The target is a DUF3301 domain-containing protein.

Target sequence: MTLGTLFWLFVAGFAIWYWWRAKAIKDSVLQAAKRYCKSMDVMLLDDAVFLRGLWFKRDDQGRLRVWRRFLFDFTSTGEERYTGRIIMLGQRIQHMELEPHRLP

Starting binder sequence: SEEIEYLTQATLLLKFLLFLTKETIGDNREFMLEVIEEIAELEKEGKPENIKIIKEAKEDLKSYEKKDAALEAMAKITEEMIAYNEEEIKKLQ

Structure prediction before any mutation:
């Protein structure tokens, strides 16, 4: 096996792993959003969250971490669509919030 | 010589796989900790409506635990394959 072929295999493997890691983070956030919506007596729409912000910030221990903002849609009455927000630092959820909405 | 080259390349790929597996174990354990903390907060609140939410969170935690076991088994097998290859290389030198 040539050195170039070996290098290509490492690059491909890392790229696939990085994509799967990003998917795992998104899936974790989605499940947290589902539980949060249930706790707030609202319904998560489209069964999806969307990454809408990416930055770098320090955590409570001073370590530099990737900061992520996820958005999701929810409804309280079934007739209106509202937006929720999840802030993630590294692999820890910092907080979740819902925009003002009509109570059921 | 050719055998040593083959075994060396296979070992490098196995070490790379092991590195990725260990990183995934770390990521998975961070998710587990997040869920464990969520369950603890919900149980501390003691609200009756939290019972269903806690049950779903515990199901998620069980899923992460199964993934952890599978990843640990994969890491162990990979470590054994590396050790076998390194011993074979030593025999051929």
């Amino acid at each position: 096996m040539t050195l170039g072929t070996l290098f290509w295999l490492f690059v491909a493997g890392f790229a696939i792993w990085y994509w799967w890691r990003a998917k795992a983070i998104k899936d974790s956030v989605l499940q947290a959003a589902k539980r949060y919506c249930k706790s707030m007596d609202v319904m998560l729409l489209d069964d999806a969250v969307f990454l809408r912000g990416l930055w770098f910030k320090r955590d409570d221990q001073g370590r530099l971490r990737v900061w992520r903002r996820f958005l999701f849609d929810f409804t309280s009455t079934g007739e209106e669509r509202y937006t929720g927000r999840i802030i993630m630092l590294g692999q820890r959820i910092q907080h979740m919030e819902l925009e003002p909405h009509r109570l059921p | 010589s050719e055998e040593i080259e083959y075994l060396t390349q296979a070992t490098l790929l196995l070490k790379f796989l092991l590195f990725l597996t260990k990183e995934t174990i770390g990521d998975n354990r961070e998710f587990m900790l997040e869920v464990i903390e969520e369950i603890a907060e919900l149980e501390k609140e003691g609200k009756p409506e939290n019972i269903k939410i806690i049950k779903e969170a515990k199901e998620d935690l069980k899923s992460y635990e199964k993934k952890d076991a599978a990843l640990e088994a994969m890491a162990k097998i990979t470590e054994e394959m590396i050790a076998y290859n390194e011993e074979e290389i030593k025999k051929l030198q």

Every structure and binding outcome described here is a prediction from modelling, and none has been measured.

The first candidate carries E49K, and its predicted effect on affinity is strongly beneficial. E49, on the binder's second helix, has no lasting contact with the target. The lysine rests against target S39, hydrogen-bonds to its backbone and forms a salt bridge with target D41. Reversing the charge probably helps by giving that aspartate a complementary partner. This candidate becomes the incumbent, the design on which further substitutions are made.

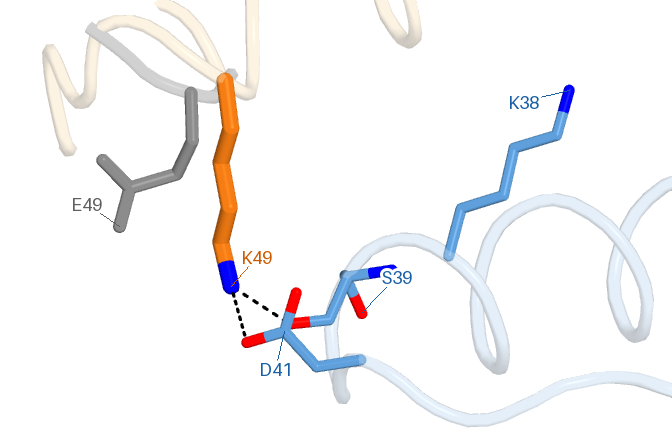
E49K beside target K38, S39 and D41, with the old side chain in gray, the new one in orange and target residues in blue. Only one of the repeated predictions is pictured each time, with dashes for its possible hydrogen bonds; the description keeps to bonds found in a majority of the models.

The variant combining F31N, V35Q and D60E shows much poorer predicted binding. In the incumbent, F31 on the first helix lies against target A24, I25, S28 and Q91, while binder V35 grazes target R35 and binder D60, on the second helix, pairs with that arginine. The variant cannot be placed reliably on the target. Loss of the aromatic ring is a plausible cause, but the substitutions cannot be judged separately.

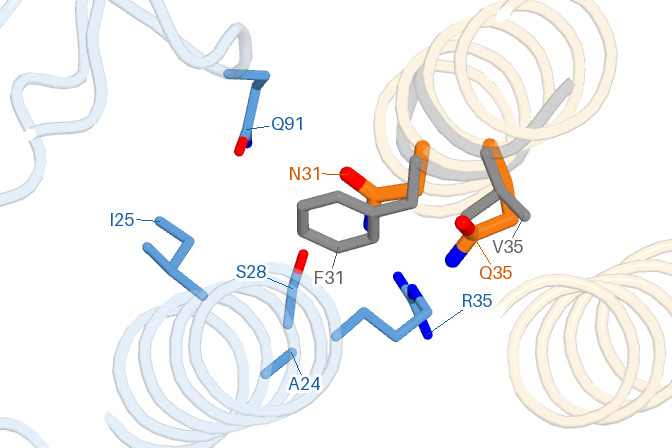
F31N and V35Q, laid onto the incumbent's pose, with target A24, I25, S28, R35 and Q91.

A57W reads as a probable large loss in computed affinity. The alanine, on the second helix, sits against target R35, and with tryptophan there the model finds no dependable bound arrangement. A space that suits a methyl group may be too tight for an indole ring, so the alanine stays.

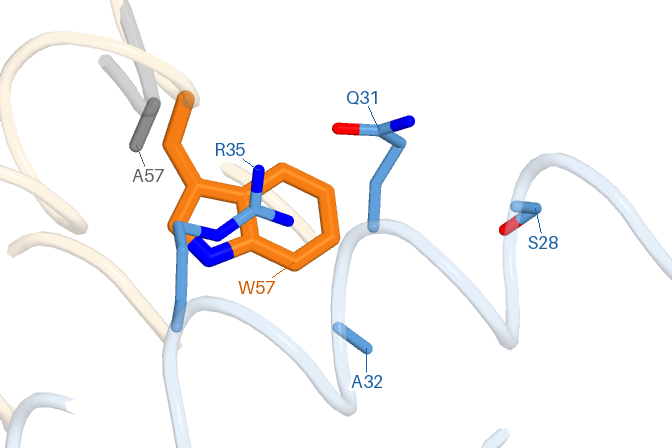
A57W, laid onto the incumbent's pose, with target S28, Q31, A32 and R35.

Against this target, F31Q is predicted to be unfavorable. The glutamine touches and hydrogen-bonds to target Q91, but gives up the ring's contacts with target A24, I25 and S28. Elsewhere, binder E30 gains a salt bridge to target R65, and binder D27 loses its hydrogen bond to target Q91. The new polar interactions apparently cannot replace a broad ring covering a largely nonpolar patch of target helix, and F31 is retained.

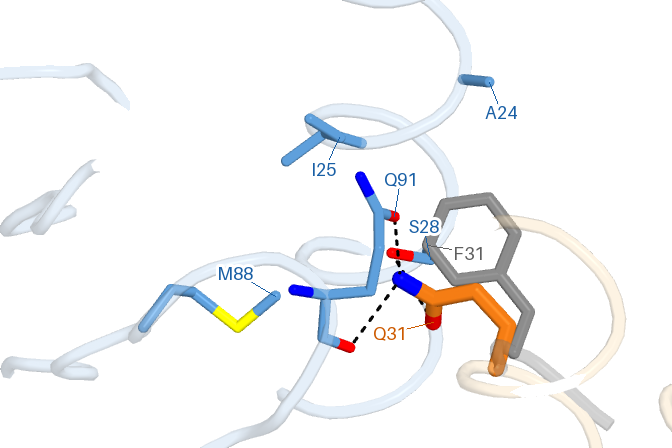
F31Q with target A24, I25, S28, M88 and Q91.

In short, D68E likely makes no difference to modelled binding. Neither acid at this second-helix position keeps in contact with the target, so an extra methylene with the same charge has little to alter. The incumbent keeps D68.

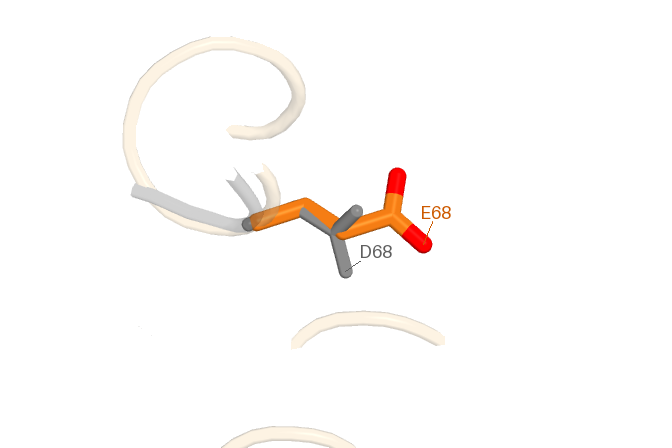
D68E, with no target residue near enough to be drawn.

The expected effect of L20Y on affinity is strongly detrimental. The leucine, on the first helix, leans on target W17. Tyrosine keeps that contact, extends to target F10, G13 and F14, and hydrogen-bonds to the backbone at F10 and F14. However, binder L13 loses target L9 and F10, and binder F16 loses target G13. The larger side chain seems to make its contacts at the expense of its neighbors' hydrophobic packing, so a residue that touches more of the target can still leave a poorer interface.

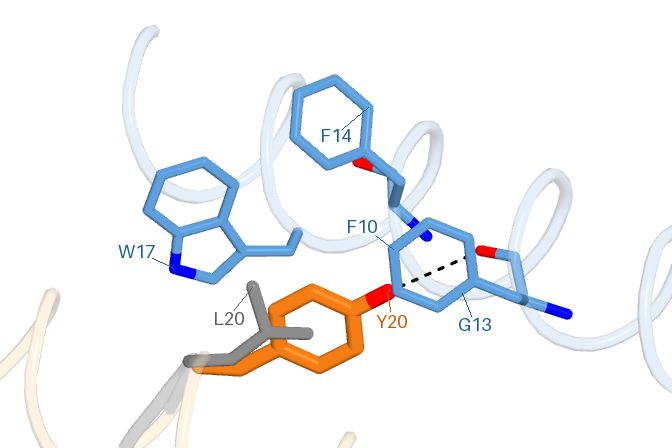
L20Y with target F10, G13, F14 and W17.

The L20R variant shows much poorer binding than the incumbent in the model. Where leucine met target W17, the arginine's contacts cannot be assigned, because the complex is too uncertain. A long, charged side chain is probably ill suited to this aromatic surface. Taken with the tyrosine result, this suggests that the position prefers a nonpolar residue of moderate size, and L20 remains.

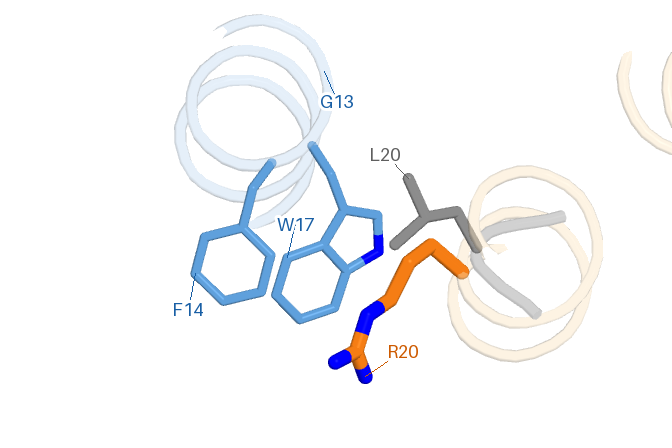
L20R with target G13, F14 and W17.

The reading for E23Y is probably no real difference in predicted affinity. The glutamate, on the first helix, touches target W17, and the tyrosine reaches both W17 and target R21. Binder Y64 gains a hydrogen bond to target S28, while binder F16 and F31 lose contact with target G13 and A24, respectively. These gains and losses may roughly cancel, and the substitution is not carried forward.

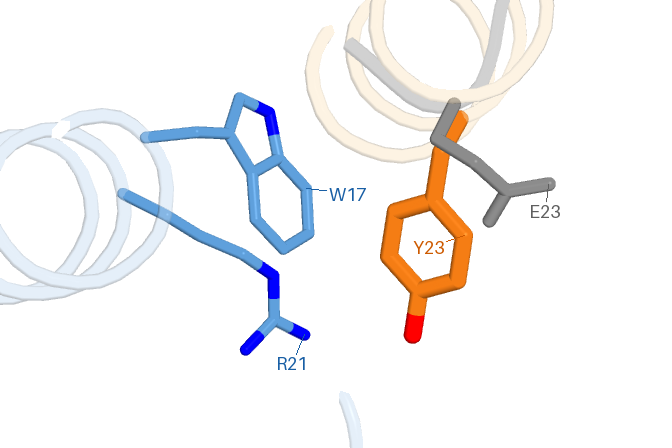
E23Y with target W17 and R21.

For binding to the target, the combination of F16H, K49I and I53L is computed to be highly unfavorable. In the incumbent, F16 on the first helix nestles against target F10, G13 and F14. On the second helix, K49 engages target S39 and D41, and I53 lies along target R35, K38 and S39. No trustworthy complex emerges for the candidate. It gives up the lysine that helped earlier, but also makes a ring more polar and reshapes an aliphatic contact, so the loss cannot be assigned to any single change.

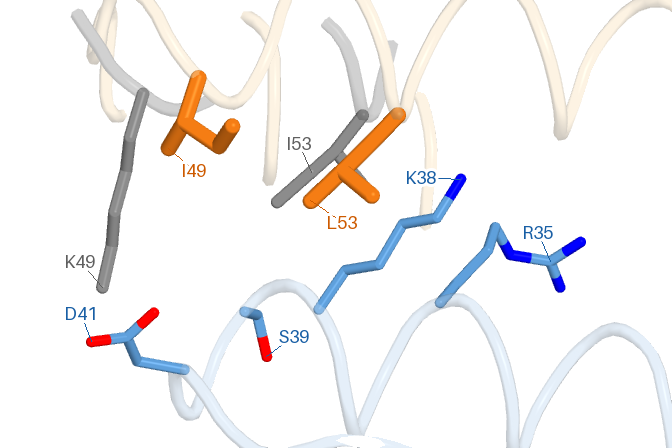
I53L and K49I with target R35, K38, S39 and D41.

Put briefly, F31L, D60N and A83E together are expected to give much worse binding. Leucine offers less surface than the ring that covered target A24, I25, S28 and Q91. Asparagine lacks the charge with which binder D60 paired with target R35, whereas binder A83, on the second helix, had no regular target contact. Weaker packing and a missing salt bridge could both contribute, although the candidate's position on the target is too doubtful to confirm either.

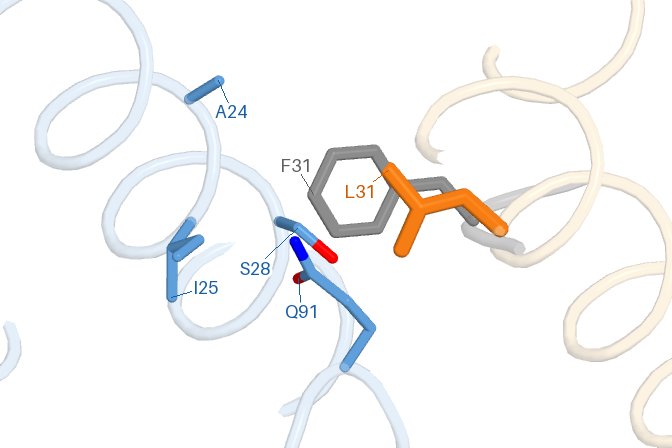
F31L, laid onto the incumbent's pose, with target A24, I25, S28 and Q91.

For L13R, the modelled effect on affinity is detrimental. The leucine, early in the first helix, fits among target L6, L9 and F10. Arginine still reaches L6 and F10 but not L9, and binder Q9 loses both its packing and its backbone hydrogen bond with target M1. The arginine's aliphatic stem may partly imitate leucine while its charged tip unsettles this end of the interface. The incumbent stands.

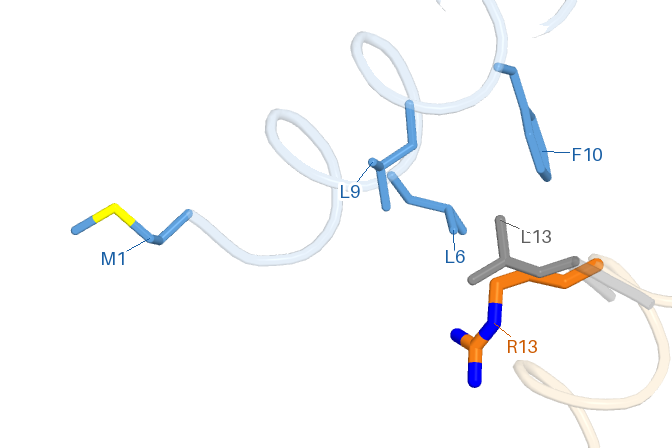
L13R with target M1, L6, L9 and F10.

The variant bearing E30F, E37M and Y64T shows far poorer computed binding. On the incumbent's first helix, E30 and E37 both form salt bridges with target R92, and E30 also touches target Q91. Binder Y64, on the second helix, only brushes target S28. The candidate settles into no credible binding geometry. Removing the acids around target R92 is a reasonable explanation, though an effect of Y64T cannot be excluded.

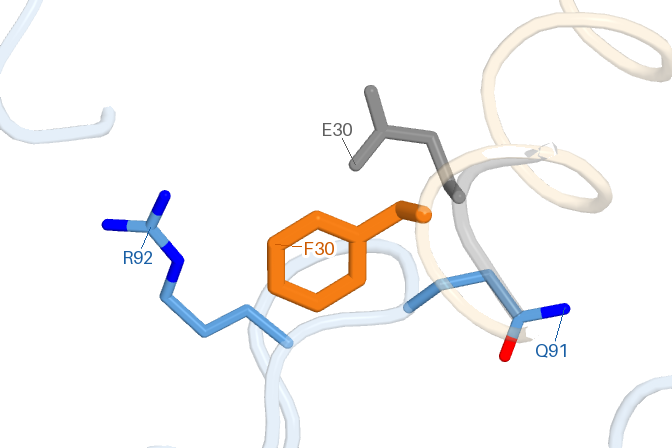
E30F with target Q91 and R92.

T24D is best read as a large loss in predicted affinity. The threonine, on the first helix, hydrogen-bonds to target W17, and aspartate keeps that bond while also pressing against the tryptophan. Binder F31 exchanges target A24 for M88, binder F16 loses target G13, and binder Y64 gains a hydrogen bond to target S28. These modest shifts do not explain the size of the loss. One possibility is the cost of partly burying a charge beside an aromatic ring.

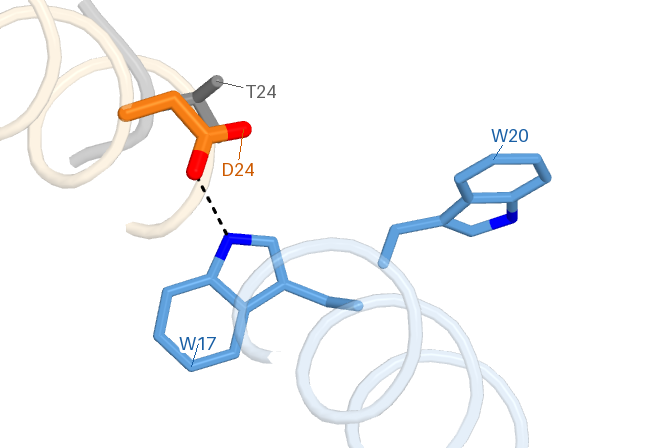
T24D with target W17 and W20.

With this target, E38D is predicted to be favorable. Both acids, at this position late in the first helix, lie against target R35 and form a salt bridge with it. Binder Y64 gains a hydrogen bond to target Q31, while binder A57 loses touch with target R35. The shorter side chain may let the helices sit a little differently, but the contacts offer no clear reason for the gain. This candidate, carrying E49K and E38D, becomes the incumbent.

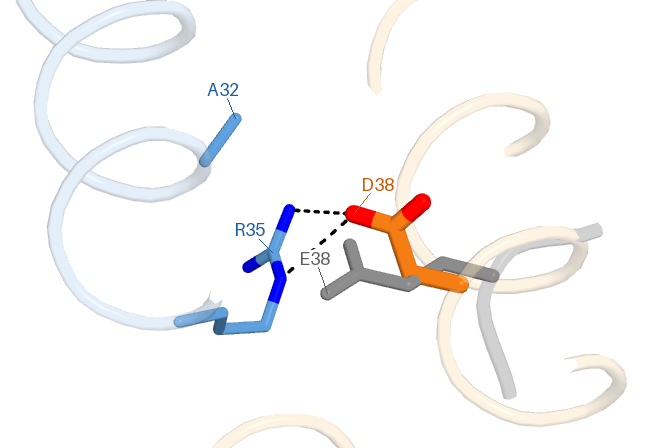
E38D with target A32 and R35.

In brief, E34N, D38E and K62A together likely give better modelled binding. E34, on the first helix, forms a salt bridge with target R92, touches target I93 and hydrogen-bonds to its backbone. Asparagine trades the salt bridge for a hydrogen bond to R92, lies against both residues, and bonds to the backbone of target Q91 as well as I93. An amide can both donate and accept hydrogen bonds, which may suit this exposed stretch of backbone.

D38E restores the original glutamate, still paired with target R35, and binder position 62 on the second helix makes no sustained target contact as lysine or alanine. Binder L33 now meets target R92, binder A57 regains target R35, and binder Y64 loses its bond to target Q31. The asparagine's network is the most visible change, but its contribution is not isolated. The whole set is carried forward.

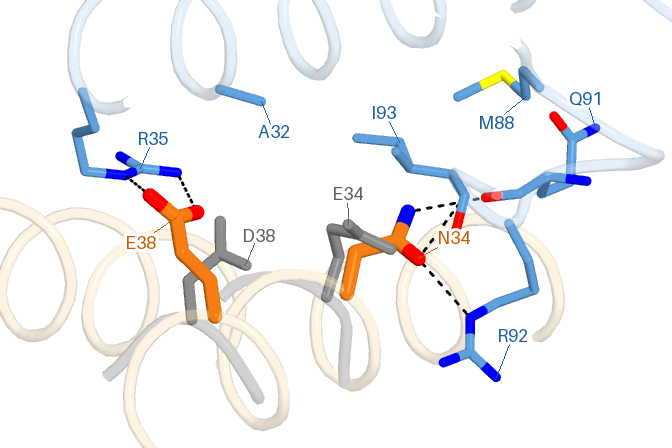
E34N and D38E with target A32, R35, M88, Q91, R92 and I93.

The joint effect of F16N, T24F and N34Q on affinity is predicted to be strongly detrimental. All lie on the first helix. Binder N16 keeps target F10 but loses G13 and F14, and binder F24 replaces the hydrogen bond to target W17 with packing against target W17, W20 and R21. Binder Q34 retains the backbone hydrogen bonds but loses the bond to target R92 and the packing against target I93.

Elsewhere, binder E23 gains a salt bridge to target R21, binder F31 reaches target M88, and binder Y64 bonds to target S28. Binder Q9, however, releases target M1, and binder L13 releases target L6. The pattern suggests a loosened hold on the target's N-terminal helix, without showing which substitution is responsible.

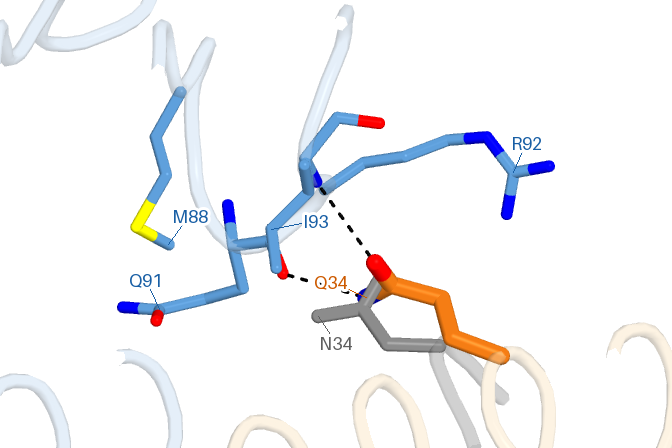
N34Q with target M88, Q91, R92 and I93.

The best design overall differs from the start by E34N, E49K and K62A, and is predicted to bind far better than the starting binder.

Final binder sequence: SEEIEYLTQATLLLKFLLFLTKETIGDNREFMLNVIEEIAELEKEGKPKNIKIIKEAKEDLASYEKKDAALEAMAKITEEMIAYNEEEIKKLQ

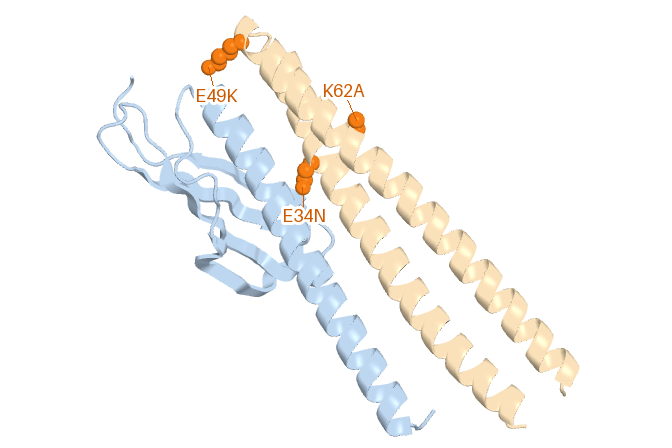
The whole final complex, with the target in pale blue, the binder in pale orange and the side chains that differ from the start as orange spheres.

The predictions favor a binder whose first helix presents well-fitted nonpolar side chains: L13 against target L6, L9 and F10; F16 against target F10, G13 and F14; L20 against target W17; and F31 over target A24, I25 and S28. A small, neutral hydrogen-bonding residue, binder T24, suits the site beside target W17. Over the polar part of the target, they favor complementary charge, most clearly a lysine at binder position 49 facing target D41. The best design also keeps acids at positions 38 and 60 for target R35 and at 30 and 37 for target R92, with an asparagine at 34 along the backbone of target Q91 and I93. Apart from position 38, where aspartate alone outperforms glutamate, the support for these comes from combined substitutions.

The predictions disfavor charge at binder positions 13, 20 and 24, a polar amide in place of F31, and bulky rings at 20 or 57. Positions 23 and 68 tolerate the substitutions tried there without benefit. Added contacts appear to be worth little when they come at the expense of the hydrophobic packing already in place.